# Nanobody substitutions against a FeoA-like protein

The target is the ferrous iron transporter FeoA-like domain-containing protein of Helicobacter fennelliae.

Target sequence: MQTPNTKNTALITLDKCKKNHRYTIASIAIPNESLRERFISMGITKGADFTLLYTSLKNLTYSIQINCSQIALRKNEAKLINVVEKLCPNTIKSSHK

Starting nanobody, numbered sequentially along the chain: QVQLQESGGGLVQAGGSLRLSCAASGHTSDIIATGWFRQAPGKEREFVGAIISVDGRTSYADSVKDRFTISRDNAKNTVYLEMNNLKPEDTAVYYCAAIKFATGTVRERGPYSYWGQGTQVTVSS

A model of the two together, with the target as the first chain:
Amino acid sequence: MQTPNTKNTALITLDKCKKNHRYTIASIAIPNESLRERFISMGITKGADFTLLYTSLKNLTYSIQINCSQIALRKNEAKLINVVEKLCPNTIKSSHK
Amino acid sequence: QVQLQESGGGLVQAGGSLRLSCAASGHTSDIIATGWFRQAPGKEREFVGAIISVDGRTSYADSVKDRFTISRDNAKNTVYLEMNNLKPEDTAVYYCAAIKFATGTVRERGPYSYWGQGTQVTVSS
Repeated sequence: MQTPNTKNTALITLDKCKKNHRYTIASIAIPNESLRERFISMGITKGADFTLLYTSLKNLTYSIQINCSQIALRKNEAKLINVVEKLCPNTIKSSHK
Repeated sequence: QVQLQESGGGLVQAGGSLRLSCAASGHTSDIIATGWFRQAPGKEREFVGAIISVDGRTSYADSVKDRFTISRDNAKNTVYLEMNNLKPEDTAVYYCAAIKFATGTVRERGPYSYWGQGTQVTVSS
């Protein structure tokens, strides 16, 4: 029997992520087919895990580690990606996933 | 668009149980979270509980914690609210709702963009 450890689950977009925290992509707001194809080619899909590595000056670019690759996103692309923080392994029972 | 349809409401005696269903149709792959809210006569609609689609974690209002359980059947695109040890204070119209855009927490009404029509639950003494 597993209960969540968080009282307030925050749903944020990727541009609001914290550096060196892990997240799972919950959904993506795709405005057109060309962006959809671009995100798929970069491994940006629902259920993918990533870490935010760093951002550029003024937060115009977001570099993430996803599927053994480092991918750079512009801020307007990052705003389309809805995420939930992946819980720390020492505080959750995630071994069954 | 997403359409939500609640079912399973009705009349039950205090101490009894009910299971509500929330069937989702349309563009359901974009749903981030599904929540249950309830509204008693003369009161504001209040949060009951929610489930996050991608990992299944749940959150509950303190008033229903340990009595209510949310589960899902992804094959049927259906989320359930199992209500146990029901009390007259649980009498309300129960609504399911869905979040598609990350604008807050699952415990607040604002993030929920899609709502069902509601199902009446009446708990008699």

All structures and effects on binding here are computational predictions rather than measurements.

## Trial 1

Q: Identify the predicted impact on binding of threonine in place of Ser29, serine in place of Ile32 and tyrosine in place of Phe101.

A: Predicted binding strength decreases, and the starting nanobody remains the working design. Originally, Ser29's backbone hydrogen-bonds to target Lys46, Ile32 packs against target Leu11 and Asn82, and Phe101 makes no consistent contact. The variant has no reliable pose. Polar serine may suit Leu11 poorly, but no substitution is isolated.

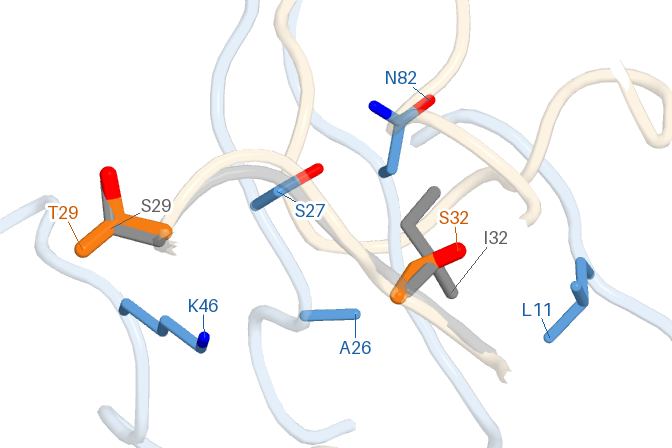
Serine at 32 and threonine at 29, overlaid on the earlier pose near target Leu11, Lys46 and Asn82, with old side chains gray, new ones orange and target residues blue. Throughout, dashed lines are the polar contacts of just the one model drawn; the description keeps to bonds found in a majority of the models.

## Trial 2

Q: Tryptophan in place of Ala33 would impair recognition of the target. True?

A: True; predicted recognition is severely impaired. Ala33 only grazes target Leu11, and with tryptophan the complex cannot be modelled confidently. The large ring probably lacks room.

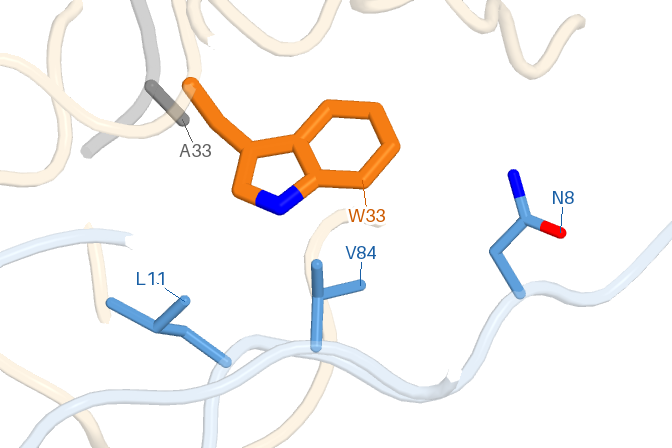
Tryptophan in place of Ala33, with target Asn8, Leu11 and Val84.

## Trial 3

Q: What would you expect from alanine in place of Ile32?

A: Expect stronger binding, and this becomes the working design. Alanine still packs against target Leu11 and Asn82. Binder Asp30 gains a backbone hydrogen bond to target Ser27 and a salt bridge with target Arg36, while binder Ser53 hydrogen-bonds to target Lys46. A smaller nonpolar side chain may let CDR1 settle closer.

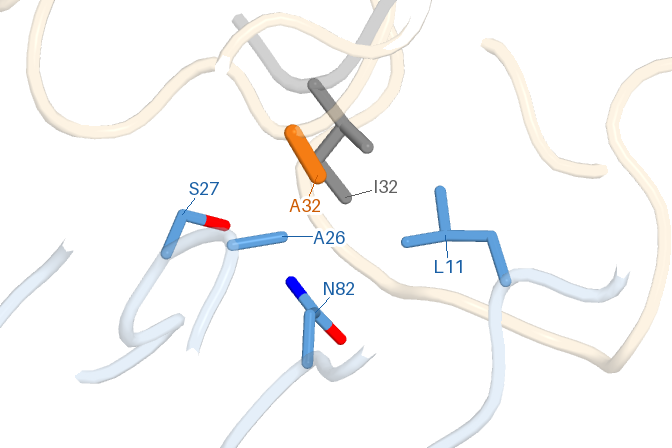
Alanine in place of Ile32, with target Leu11, Ala26, Ser27 and Asn82.

## Trial 4

Q: Comment on whether glutamine in place of Phe101, with leucine in place of Gly104, favours binding.

A: The pair strongly disfavours predicted binding. In the working design, Phe101 rests on target Ala29 and Gly104 brushes target Leu11; the variant's placement is uncertain. Losing the ring or crowding the CDR3 loop could be responsible.

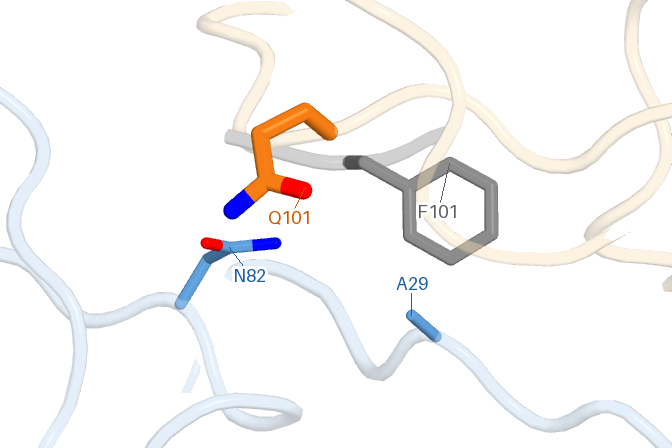
Glutamine in place of Phe101, with target Ala29 and Asn82.

## Trial 5

Q: Identify the predicted impact of glycine in place of Phe101 and tyrosine in place of Arg107.

A: Predicted binding strength decreases. Position 101 trades packing on target Ala29 for a glancing contact with target Asn82, while 107 goes from brushing target Lys7 to brushing Thr3. The pose shifts: binder Thr103 gains packing on target Ile12, but binder Asp30 loses both its bonds and Ala32 leaves target Asn82.

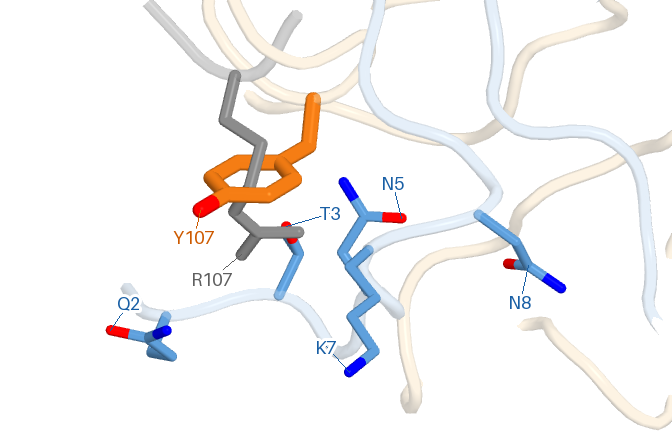
Tyrosine in place of Arg107, with target Thr3, Lys7 and Asn8.

## Trial 6

Q: Phenylalanine in place of Ser29, valine in place of Lys100 and glutamate in place of Arg107 would together impair recognition. True?

A: True; predicted recognition is greatly impaired, and no dependable pose emerges. Ser29 and Arg107 touch the target only lightly, whereas Lys100 packs on target Ala29 and hydrogen-bonds through its backbone to target Asn82. Position 100 seems to have most to lose.

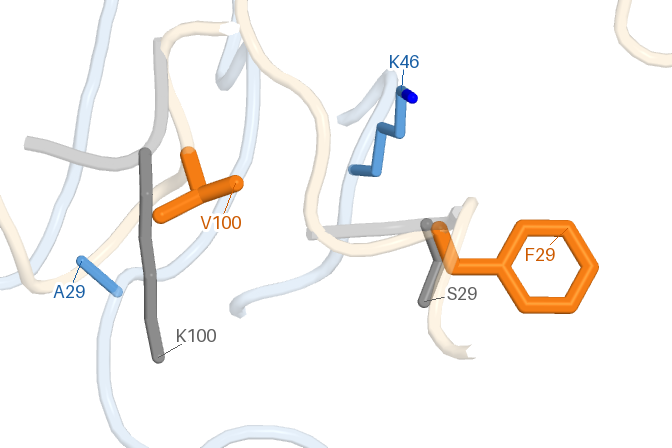
Valine at 100 and phenylalanine at 29, overlaid on the earlier pose near target Ala29 and Lys46.

## Trial 7

Q: What would you expect from valine in place of Lys100 alone?

A: Expect much weaker binding. This substitution is enough to leave the pose unresolved. In the current arrangement, short, branched valine may be unable to reproduce lysine's packing on target Ala29 while keeping the backbone bond to target Asn82.

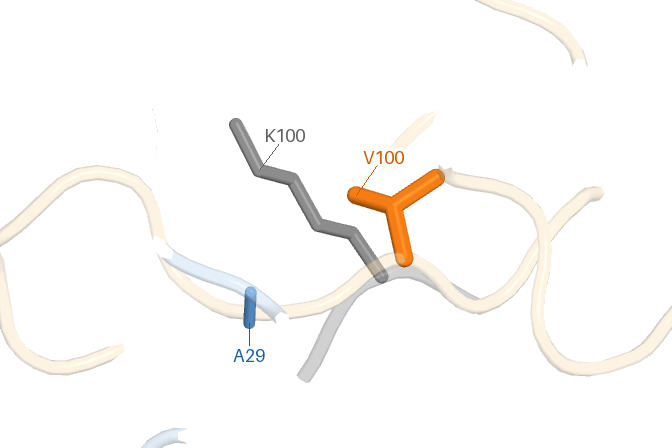
Valine in place of Lys100, overlaid on the earlier pose near target Ala29.

## Trial 8

Q: Comment on whether glycine in place of Phe101, by itself, favours binding.

A: It disfavours predicted binding. Packing on target Ala29 gives way to faint contacts with target Ser27, Ala29 and Asn82. Binder Lys100 also leaves Ala29, and binder Asp30 loses its bond to Ser27. New backbone bonds from binder Ser29 and Lys100 apparently cannot compensate for the missing ring.

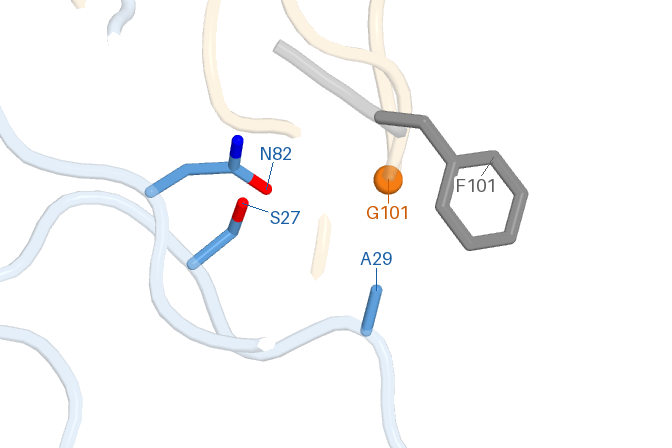
Glycine in place of Phe101, with target Ser27, Ala29 and Asn82.

## Trial 9

Q: Identify the predicted impact of isoleucine in place of Thr28, serine in place of Asp30 and glycine in place of Phe101.

A: Predicted binding strength decreases. Position 28 loses its light touch on target Lys46. Serine at 30 merely grazes target Ser27, giving up that hydrogen bond and the salt bridge with target Arg36. Glycine again forfeits packing on target Ala29 and is unfavourable alone, so the others' share is unclear.

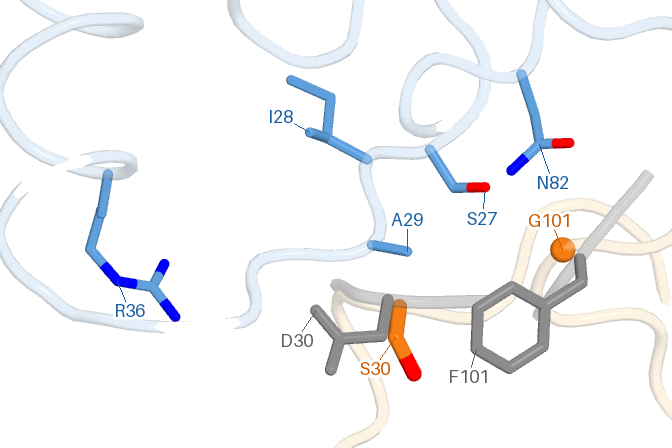
Serine at 30 and glycine at 101, with target Ser27, Ala29, Arg36 and Asn82.

## Trial 10

Q: Glutamate in place of Ser53 would impair recognition. True?

A: Not true; predicted recognition improves, giving a new working design. The contacts do not explain it: serine's hydrogen bond to target Lys46 dwindles to slight contact, and binder Val54 and Arg57 each lose some packing. Attraction between glutamate and the positive lysine may contribute.

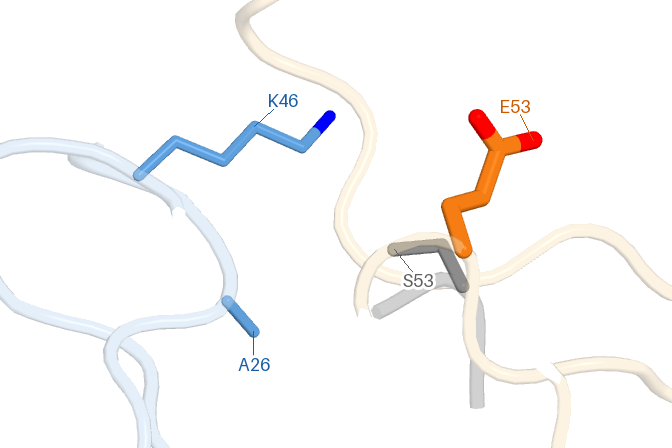
Glutamate in place of Ser53, with target Ala26 and Lys46.

## Trial 11

Q: What would you expect from alanine in place of Ser29?

A: Expect weaker binding. Both residues only skim target Ser27 and Lys46, so their own contacts offer no explanation. Elsewhere, binder Arg57 regains packing on target Val84, while binder Asp30 loses its salt bridge with target Arg36.

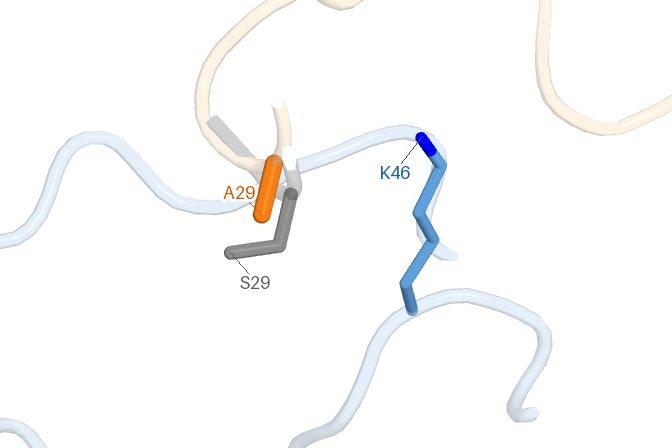
Alanine in place of Ser29, with target Lys46.

## Trial 12

Q: Comment on whether glycine in place of Arg57 favours binding.

A: It strongly disfavours predicted binding. Arginine hydrogen-bonds to the backbone of target Glu85 and lies against target Leu87; glycine just brushes target Thr6. A long side chain with a hydrogen-bonding tip appears to anchor CDR2 here.

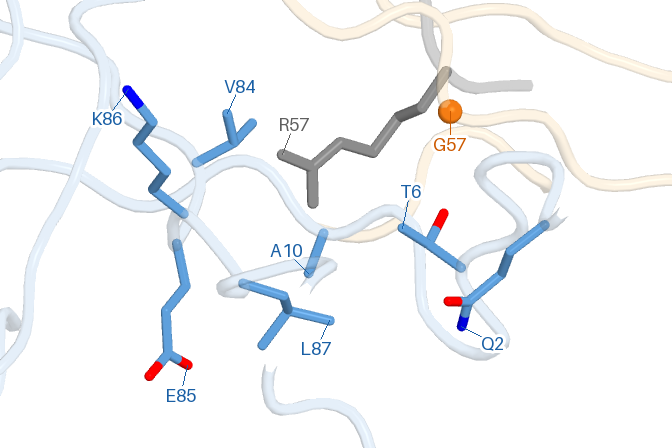
Glycine in place of Arg57, with target Thr6, Glu85 and Leu87.

## Trial 13

Q: Identify the predicted impact of phenylalanine in place of Ser29 and glycine in place of Ala102.

A: Predicted binding strength increases, and both enter the working design. Position 29 goes from light contact to a backbone hydrogen bond with target Lys46. Position 102 gives up packing on target Leu11, Ile12 and Asn82 but keeps its backbone bond to Asn82.

The pose shifts. Binder Asp30 loses its bonds, Ala32 moves from target Asn82 to Ala26, Val54 packs on target Lys46, and Arg57 also bonds to the backbone of target Asn8. The new seating may explain the gain, though neither substitution can be credited alone.

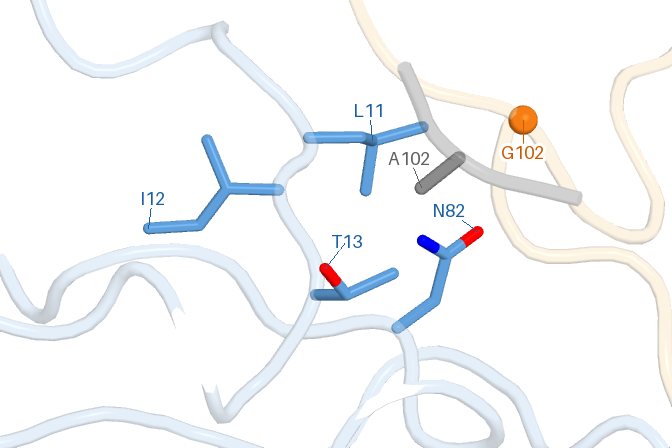
Glycine in place of Ala102, with target Leu11, Ile12, Thr13 and Asn82.

## Trial 14

Q: Tyrosine in place of Glu53, with histidine in place of Arg57, would impair recognition. True?

A: True; predicted recognition is sharply impaired, with no trustworthy pose. In the working design, Glu53 now forms a salt bridge with target Lys46, and Arg57 bonds to the backbones of target Asn8 and Glu85. Tyrosine lacks the charge and histidine the reach, so either could be responsible.

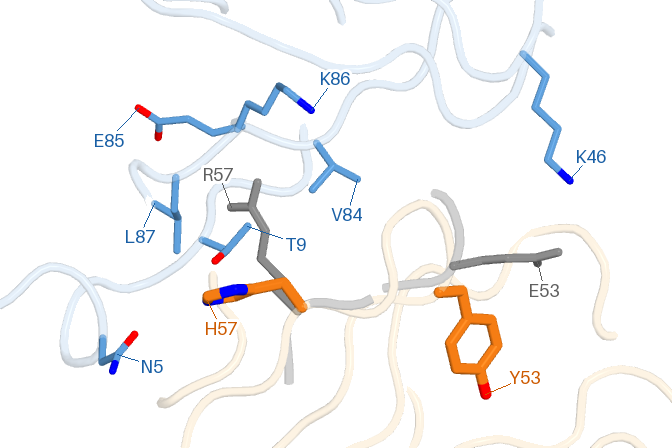
Histidine at 57 and tyrosine at 53, with target Lys46, Glu85 and Leu87.

## Trial 15

Q: What would you expect from valine in place of Lys100, glutamate in place of Arg107 and leucine in place of Pro111?

A: Expect stronger binding; all three join the working design. Positions 107 and 111 make little or no contact before or after. Binder Phe29 and Thr105 gain packing on target Lys46 and Ala10 respectively, while binder Val106 loses a backbone bond to target Thr9. The credit cannot be divided.

Unlike in trial 7, Lys100 now contributes only a backbone hydrogen bond to target Ser27. Valine keeps it, which may be why it is tolerated in this pose.

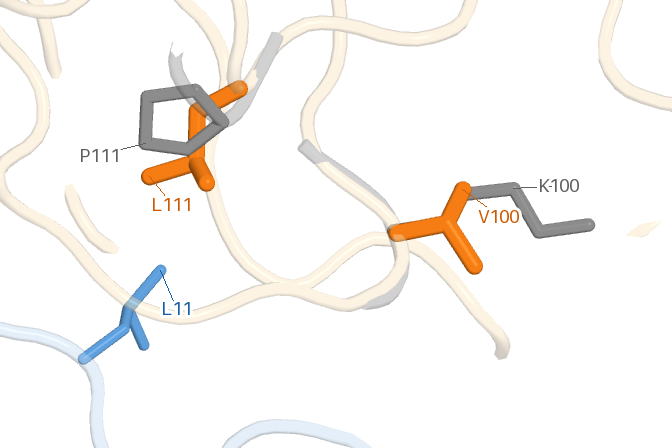
Valine at 100 and leucine at 111, with target Leu11.

## Trial 16

Q: Comment on whether glycine in place of Thr28, lysine in place of Phe101 and threonine in place of Gly104 favour binding.

A: Together they strongly disfavour predicted binding, leaving the pose in doubt. Thr28 only grazes target Lys46, but Phe101 now nestles among target Thr13, Ala29, Leu80, Ile81 and Asn82, and Gly104 bonds backbone to backbone with target Leu11. A charge in that largely nonpolar patch, or added bulk at 104, could be costly.

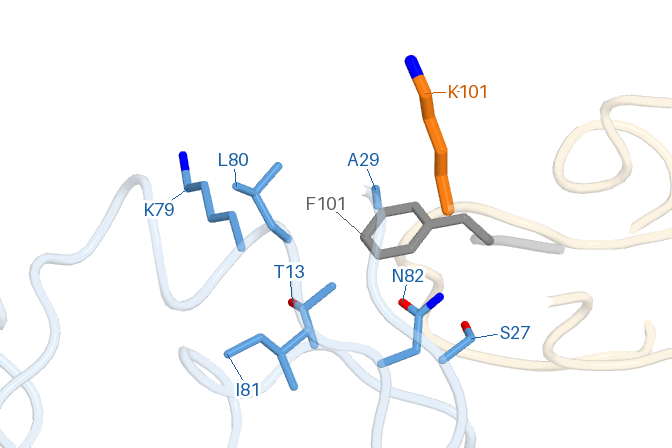
Lysine in place of Phe101, with target Thr13, Ala29, Leu80, Ile81 and Asn82.

## Trial 17

Q: Identify the predicted impact of phenylalanine in place of Val54.

A: Predicted binding strength decreases sharply. Valine packs on target Thr24, Ala26 and Lys46; phenylalanine keeps the first two and trades Lys46 for target Gly47 and Val84. Binder Ile52 loses target Thr9 and Val84, and binder Ala32 loses target Leu11. The ring probably props its neighbours away.

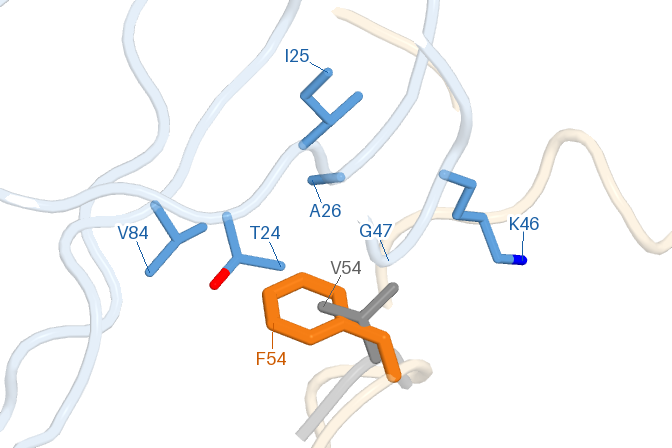
Phenylalanine in place of Val54, with target Thr24, Ala26, Lys46, Gly47 and Val84.

## What this target wants

The best design comes from trial 15 and carries Phe29, Ala32, Glu53, Val100, Gly102, Glu107 and Leu111. It is predicted to bind far better than the start, with a confidently modelled interface.

Final sequence: QVQLQESGGGLVQAGGSLRLSCAASGHTFDIAATGWFRQAPGKEREFVGAIIEVDGRTSYADSVKDRFTISRDNAKNTVYLEMNNLKPEDTAVYYCAAIVFGTGTVEERGLYSYWGQGTQVTVSS

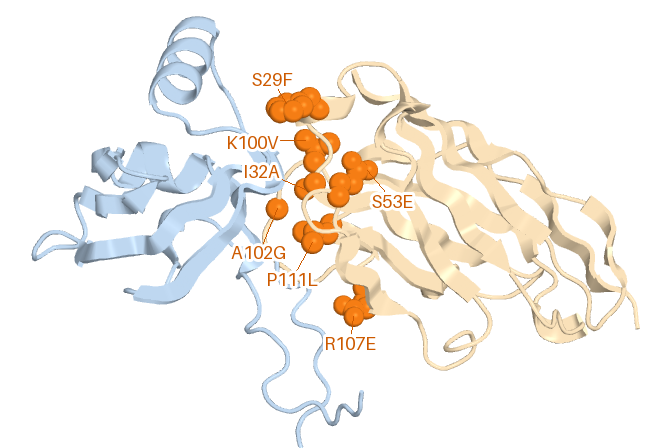
The final complex, with the target pale blue, the binder pale orange and side chains that differ from the start as orange spheres.

In CDR1, the predictions favour a small nonpolar residue at 32, against target Leu11 and Ala26. In CDR2 they favour an acid at 53 for target Lys46, compact valine at 54, and arginine at 57 to reach the target backbone at Asn8 and Glu85. In CDR3 they favour phenylalanine at 101, on the patch around target Ala29, Leu80 and Ile81.

Backbone hydrogen bonds carry much of the remaining interface: binder Phe29 and Ile31 to target Lys46, Val100 to target Ser27, Gly102 to target Asn82, and Gly104 to target Leu11.

The predictions argue against bulky rings at binder positions 33 and 54, against stripping the side chain from 57 or 101 and, less certainly, against enlarging Gly104. Valine at 100 is favoured only in the company of the later substitutions, so each choice needs judging in the pose it will occupy.